# Side-chain substitutions in a nanobody against a HIRAN domain protein

The target was a HIRAN domain-containing protein from Sphingomonadales.

Target sequence: MPRELSLAVVGAQYPNKRGPTRAFGIAMCRPGDPIELRPEPKNPADERAVAVFTADNIQIGYITAERAPYIGGIIKAGREVRTIFQAPTQWGAIVRCAFDGASPSLPARRPAAAPADFDDIDQTPPAGWDI

Starting nanobody, numbered sequentially along the chain: QVQLVESGGGLVRPGGSLRLSCAASGSISSFNYMGWYRQAPGKQRELVARIYSDGNTIYADSVKGRFTISRDNAKNAVYLQMNSLKPEDTAVYYCNAYRASRGQEMYWGQGTQVTVSS

Predicted complex (target, then binder):
């Protein structure tokens, strides 16, 4: 199990049910800002979905479908996951996670190739999902 | 552990000014950011202003041009200068600080009431 990893956040183009937009939430973030991962076991589209929130309680998207079961399972098991904002992307953001009491650190900043596997699968709730 | 204590709230007429202060019990130089949030009755707490360790600032749209956040590392304090106050600025104002270097520590003050009324 890695000590740290970066995860893609997707679905920033979809609206939030209430409050500021996802794009606004992303624009307010700086690298290193705190991020909260919130599993959604009652999500009718995907019970393994993991929503992503800023410290200001603004949803900015979802973890990708490929990575959500992994990270959500760790959270459900009661293991500590500390998350920070890494960077904005075309479809959302990148966040950095550390596990089991470790503090996440930002990778070295350079003009690298675009991050792989971002925006592979949209985890945004279906249109019309509403409580 | 760092304690944050707000002061400077009160009752003011529309168009008036107030200066809020947030005193920290320890050094603020290691915080990634400090800021001000506010909460009006029946509403969610919202960001008002934030100042990062590099001096960059962020303001809510509703306060841009009227409010100015600043900090003084030597005094371990953060300030919010509030000008051209409006009734919609009425809220409890909370000081907040974030430090990532020790596992994402988030600190909150107890709040200070600001009331803008005729």
């Amino acid at each position: 199990m890695p000590r740290e990893l970066s995860l893609a956040v997707v679905g920033a183009q979809y609206p939030n049910k209430r409050g500021p937009t996802r794009a606004f939430g992303i624009a307010m973030c700086r690298p290193g800002d705190p991020i909260e991962l919130r599993p959604e076991p009652k999500n009718p589209a995907d019970e393994r979905a993991v929503a992503v929130f800023t410290a200001d309680n603004i949803q900015i998207g979802y973890i990708t479908a490929e990575r959500a079961p992994y990270i959500g399972g760790i959270i459900k098991a009661g293991r500590e996951v500390r998350t920070i904002f890494q960077a904005p992307t075309q479809w959302g953001a990148i966040v950095r996670c550390a596990f089991d009491g470790a503090s996440p650190s930002l990778p070295a900043r350079r003009p690298a190739a675009a991050p792989a596997d971002f925006d592979d699968i949209d985890q945004t709730p279906p249109a019309g999902w509403d409580i | 552990q760092v304690q944050l204590v707000e002061s400077g709230g009160g009752l003011v007429r529309p168009g008036g000014s107030l200066r809020l202060s947030c005193a920290a019990s320890g050094s603020i130089s290691s915080f990634n950011y400090m800021g001000w949030y506010r909460q009006a009755p029946g509403k969610q707490r919202e960001l008002v202003a934030r100042i990062y360790s590099d001096g960059n600032t962020i303001y809510a749209d509703s306060v841009k041009g009227r409010f100015t956040i600043s900090r003084d590392n030597a005094k371990n304090a953060v300030y919010l200068q509030m000008n051209s106050l409006k009734p919609e600025d009425t809220a409890v104002y909370y000081c907040n600080a974030y430090r990532a270097s020790r596992g994402q520590e988030m600190y909150w003050g107890q709040g200070t009431q600001v009331t803008v009324s005729s």

All structures and binding effects described here were computed, not measured.

## 1. I58F and Y98F

The nanobody's I58, in CDR2, rested against target M28, while Y98, in CDR3, hydrogen-bonded to the backbone of target G32 and packed on D33 and P34. Replacing both with phenylalanine was strongly disfavored by the calculation, and no reliable pose emerged. Phenylalanine lacks the hydroxyl needed to bond with G32, though extra bulk at 58 may also have hurt.

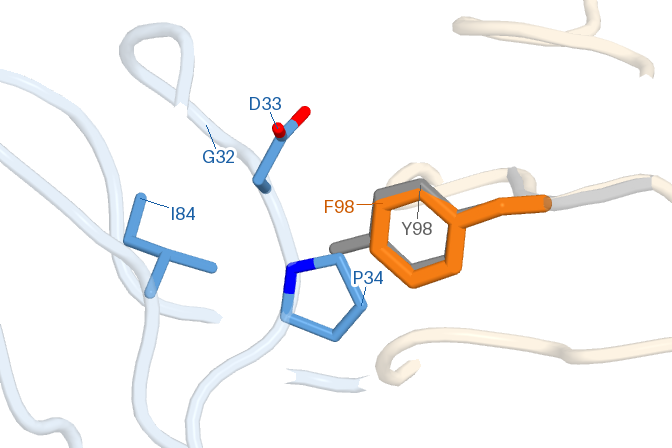
Y98F overlaid on the earlier pose near target G32, D33, P34 and I84, with the old side chain gray, the new one orange and target residues blue. Here and below, any dashes link polar atoms that lie close in one sampled model; the text counts only contacts that most of the models share.

## 2. Y33E and G103E

Y33, in CDR1, lay against target D33 and P34, and the backbone of G103, in CDR3, bonded to target S103. This mutant was expected to be a much weaker binder, with no convincing placement on the target. Glutamate at 33 would remove a ring and put negative charge beside an aspartate, a plausible double penalty.

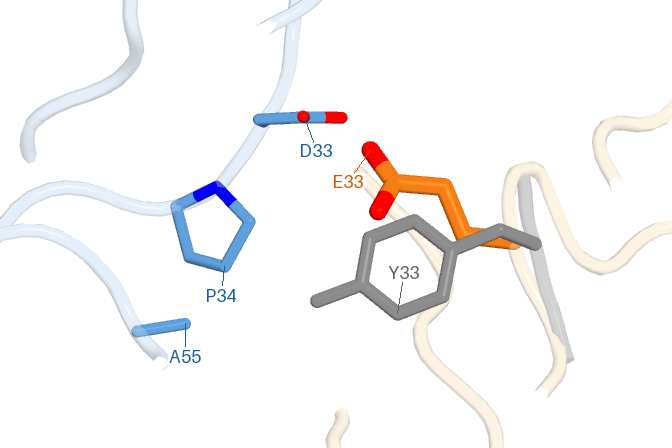
Y33E overlaid on the earlier pose beside target D33, P34 and A55.

## 3. Y33R and G103S

Here arginine replaced the ring lying on target D33 and P34, and serine replaced the glycine bonded to target S103. The calculation heavily disfavored the pair and gave no dependable complex. Complementary charge seemingly could not replace the ring's packing, or the loop needed glycine's flexibility.

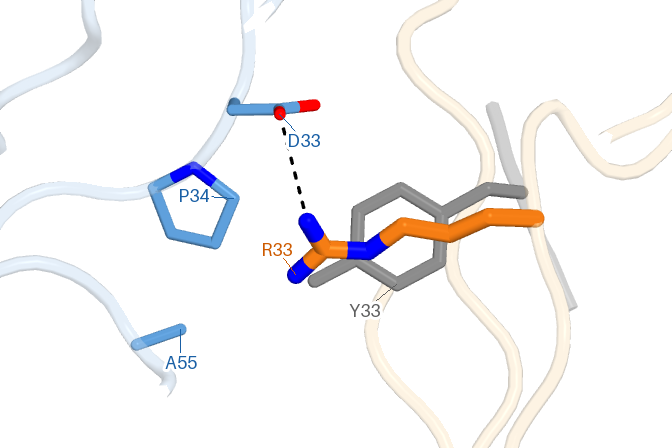
Y33R with target D33, P34 and A55.

## 4. I58G and M106G

These substitutions removed the side chain covering target M28 and a CDR3 methionine that grazed target P34 and A55. A far weaker binder was expected, and its pose was uncertain. The glycines probably cost nonpolar contact and may have loosened the backbone.

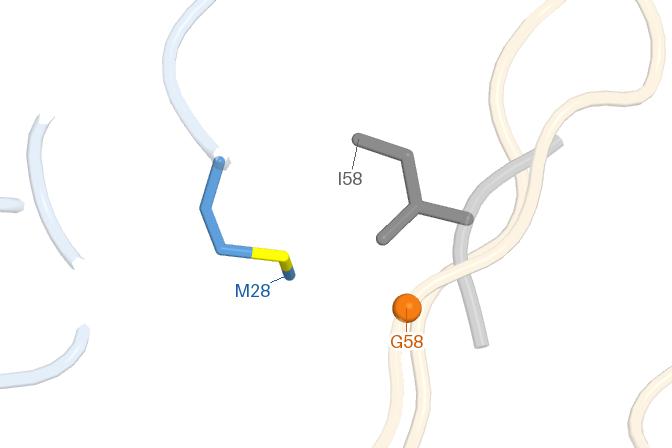
I58G next to target M28.

## 5. Y33K and G103F

Lysine took the tyrosine's place against target D33 and P34, and phenylalanine that of the glycine at target S103. The mutant was sharply disfavored by the calculation and could not be docked with confidence. Losing the ring at 33 was a likely cause, but every test so far had also changed G103.

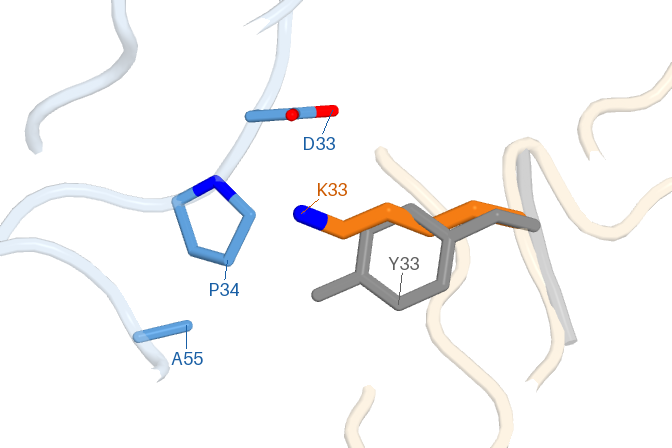
Y33K overlaid on the earlier pose near target D33, P34 and A55.

## 6. N56D and I58N

In CDR2, N56 only brushed target R30, and I58 sat on target M28. The calculation favored this mutant, which became the parent sequence. The nanobody's new D56 formed a salt bridge with R30, while N58 kept the packing on M28 and added a hydrogen bond to its backbone. Both apparently supplied partners for available polar groups, and their contributions could not be separated.

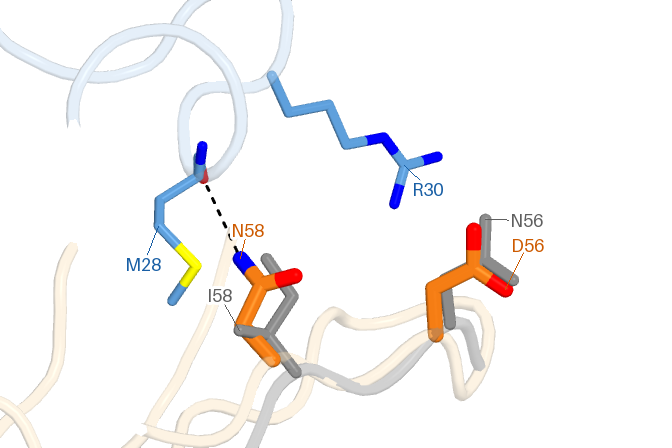
I58N and N56D with target M28 and R30.

## 7. Y52D and D54Y

Also in CDR2, Y52 packed on target R30 and D33 and hydrogen-bonded to the latter, while D54 paired with R30. Exchanging them was expected to give a much weaker binder than the new parent sequence, and left no credible pose. Although composition was unchanged, the swap presumably broke the salt bridge and moved an acid toward target D33.

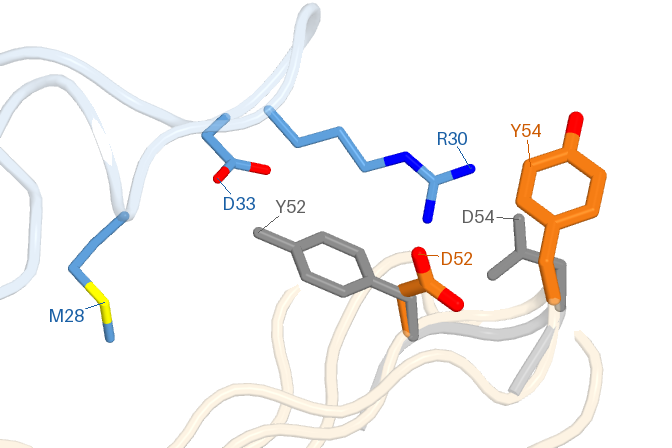
Y52D and D54Y overlaid on the earlier pose with target M28, R30 and D33.

## 8. Y52E and Y98H

Y52 bridged target R30 and D33, and Y98 touched P34 while bonding to the G32 backbone. The calculation strongly disfavored their replacement, leaving the binding mode unresolved. Glutamate could repel target D33, and histidine may be too short to reach G32.

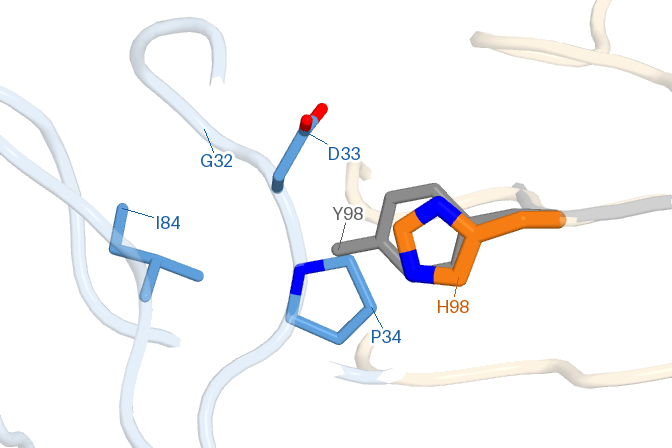
Y98H overlaid on the earlier pose near target G32, D33, P34 and I84.

## 9. Y33Q and D56E

In the parent sequence, Y33 packed on target P34 and the nanobody's D56 paired with target R30. This mutant was expected to be a considerably weaker binder and had no trustworthy pose. Since D56E preserved the charge and G103 was untouched, the missing ring was the likelier cause.

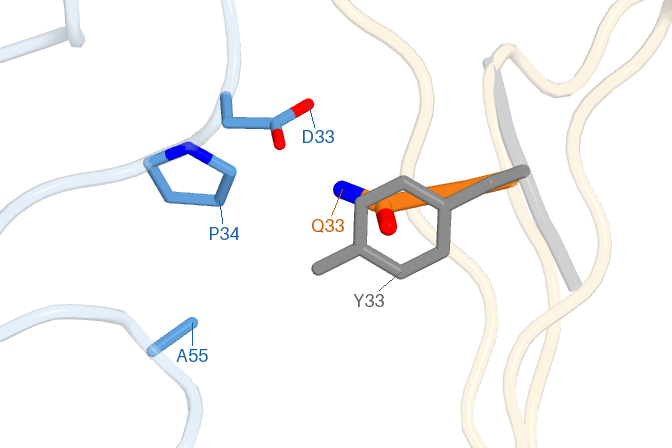
Y33Q beside target D33, P34 and A55.

## 10. Y52E and Q104Y

Y52 contacted target R30 and D33, and Q104, in CDR3, hydrogen-bonded to the backbone of target T83. The combination was heavily disfavored by the calculation, without a settled complex. An acid at 52 was again suspect, although a rigid ring at 104 might also have fitted poorly.

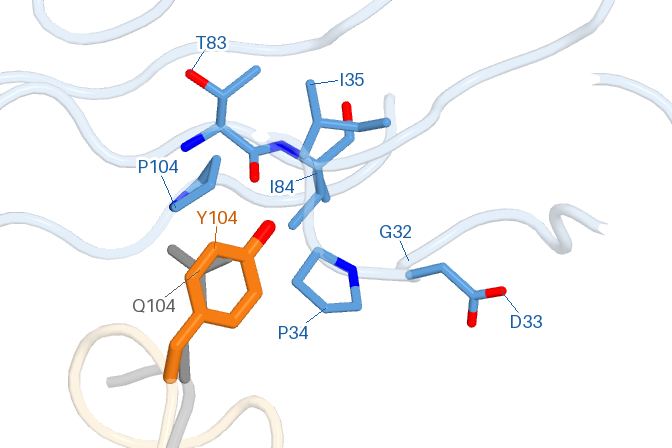
Q104Y overlaid on the earlier pose among target G32, D33, P34, I35, T83, I84 and P104.

## 11. Y52D and Y98R

These substitutions replaced the tyrosines bonded to target D33 and G32. Again a far weaker binder was expected, and no firm pose was found. Aspartate would bring like charges together, while arginine can donate hydrogen bonds but probably matched the ring's fit against target P34 poorly.

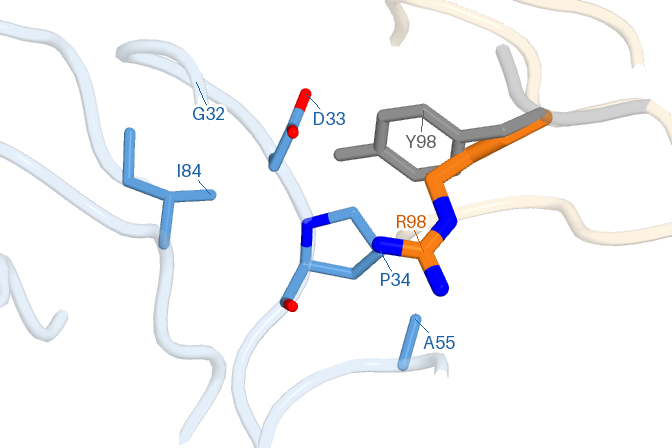
Y98R overlaid on the earlier pose with target G32, D33, P34, A55 and I84.

## 12. D56Y and Y98Q

The nanobody's D56 held target R30, and Y98 met target G32 and P34. The calculation disfavored this mutant by a wide margin and could not place it reliably. Tyrosine cannot form the salt bridge, and glutamine offers no aromatic face to the proline, so either loss could have been responsible.

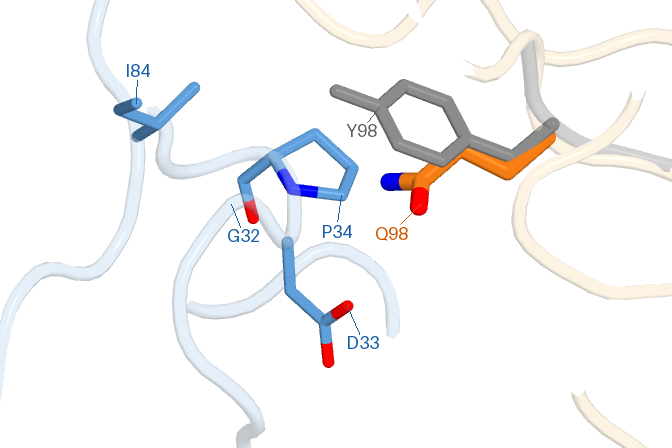
Y98Q overlaid on the earlier pose near target G32, D33, P34 and I84.

## 13. D56E and Q104M

The nanobody's D56 was paired with target R30, and Q104 bonded to the target T83 backbone. Expected to be a stronger binder, this mutant became the parent sequence. E56 retained the salt bridge, while M104 gave up the hydrogen bond and packed against target P34, R82, I84 and P104. A flexible, nonpolar chain seemed to suit that largely hydrophobic patch, though it was not tested alone. The tolerance of E56 also pointed further toward Y33Q as the problem in mutant 9.

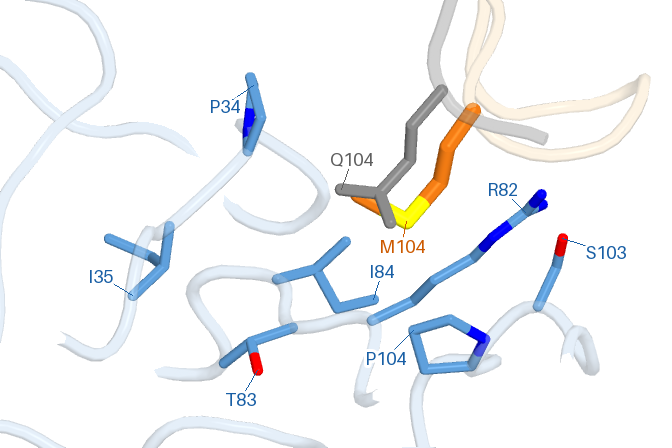
Q104M among target P34, I35, R82, T83, I84, S103 and P104.

## 14. A100L and R102A

In CDR3, A100 scarcely reached target G32, and R102 had no persistent contact with the target. The pair was favored by the calculation and carried forward in the parent sequence. L100 packed on target I84, and A102 lightly touched target R82 and S103. Leucine probably extended the hydrophobic contact, and removing a positive charge near R82 may also have helped.

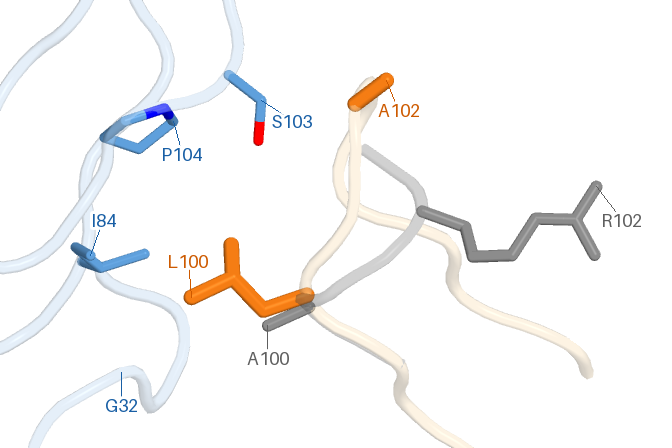
A100L and R102A with target G32, I84, S103 and P104.

## 15. R50E and S101L

R50, in CDR2, formed a salt bridge with target D56, and the backbone of S101, in CDR3, bonded to target S103. The mutant was expected to be a much weaker binder and lacked a well-defined pose. Reversing the charge at 50 probably turned attraction into repulsion, though leucine could also have disturbed the loop.

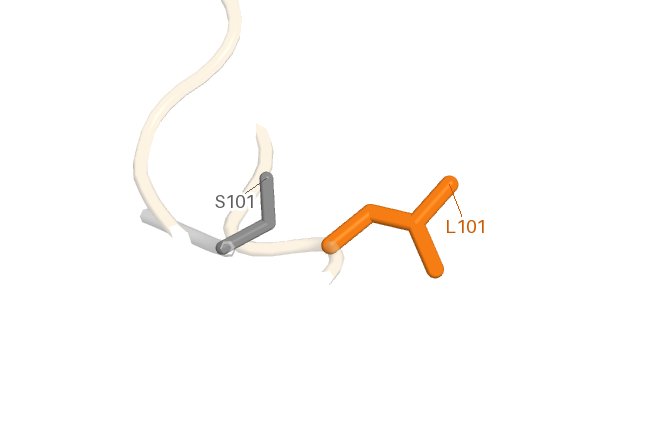
S101L overlaid on the earlier pose, with no target residue close enough to be drawn.

## 16. N58T and G103M

N58 lay on target M28, and G103 by now only skimmed target R82 and S103. The calculation disfavored this mutant, so the parent sequence stood. T58 still packed on M28, and M103 made the same faint contacts as glycine, so the contacts did not explain the decline.

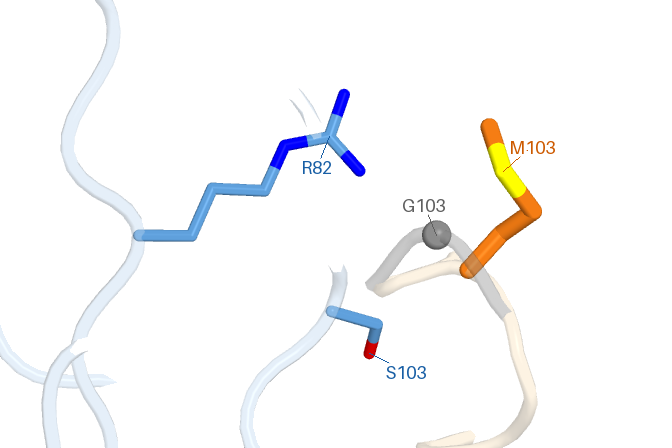
G103M near target R82 and S103.

## The final design

The best design was mutant 14, carrying N56E, I58N, A100L, R102A and Q104M. It was expected to be a much stronger binder than the starting nanobody, and its interface was predicted with confidence.

Final sequence: QVQLVESGGGLVRPGGSLRLSCAASGSISSFNYMGWYRQAPGKQRELVARIYSDGETNYADSVKGRFTISRDNAKNAVYLQMNSLKPEDTAVYYCNAYRLSAGMEMYWGQGTQVTVSS

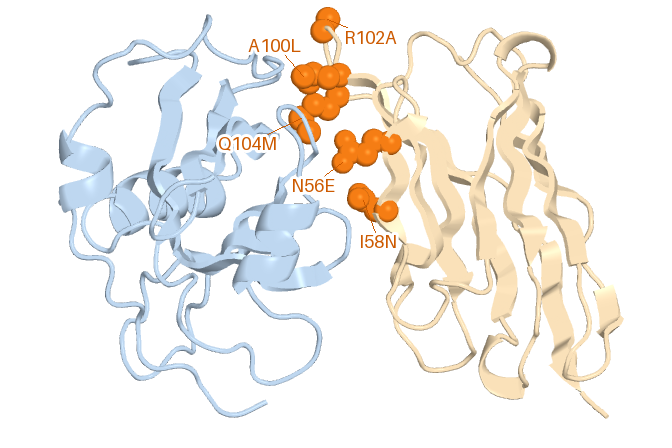
The final complex, with the target pale blue, the nanobody pale orange and side chains that differ from the start as orange spheres.

## What the target wants from a binder

The predictions favored tyrosines at nanobody positions 33, 52 and 98, around the target loop from R30 to P34. Y33 and Y98 packed on P34, and the hydroxyls of Y52 and Y98 were placed to bond with target D33 and G32. Every mutant replacing one of them was strongly disfavored, although each also carried a second substitution.

Around these rings, the calculation favored matched charges: acids at nanobody 54 and 56 for target R30, and R50 for target D56. Framework residues Y37 and L47 also met that aspartate, and Q44 bonded to target N57, but none was varied. Asparagine was the preferred residue at 58, against target M28.

In CDR3, the favored designs placed nonpolar L100 and M104 on the patch around target I84, with M106 on target P34, a small residue at 102 and glycine at 103. The predictions argued against removing the central tyrosines, putting acids at 33, 50 or 52 near the target's aspartates, or stripping 58 and 106 to glycine together.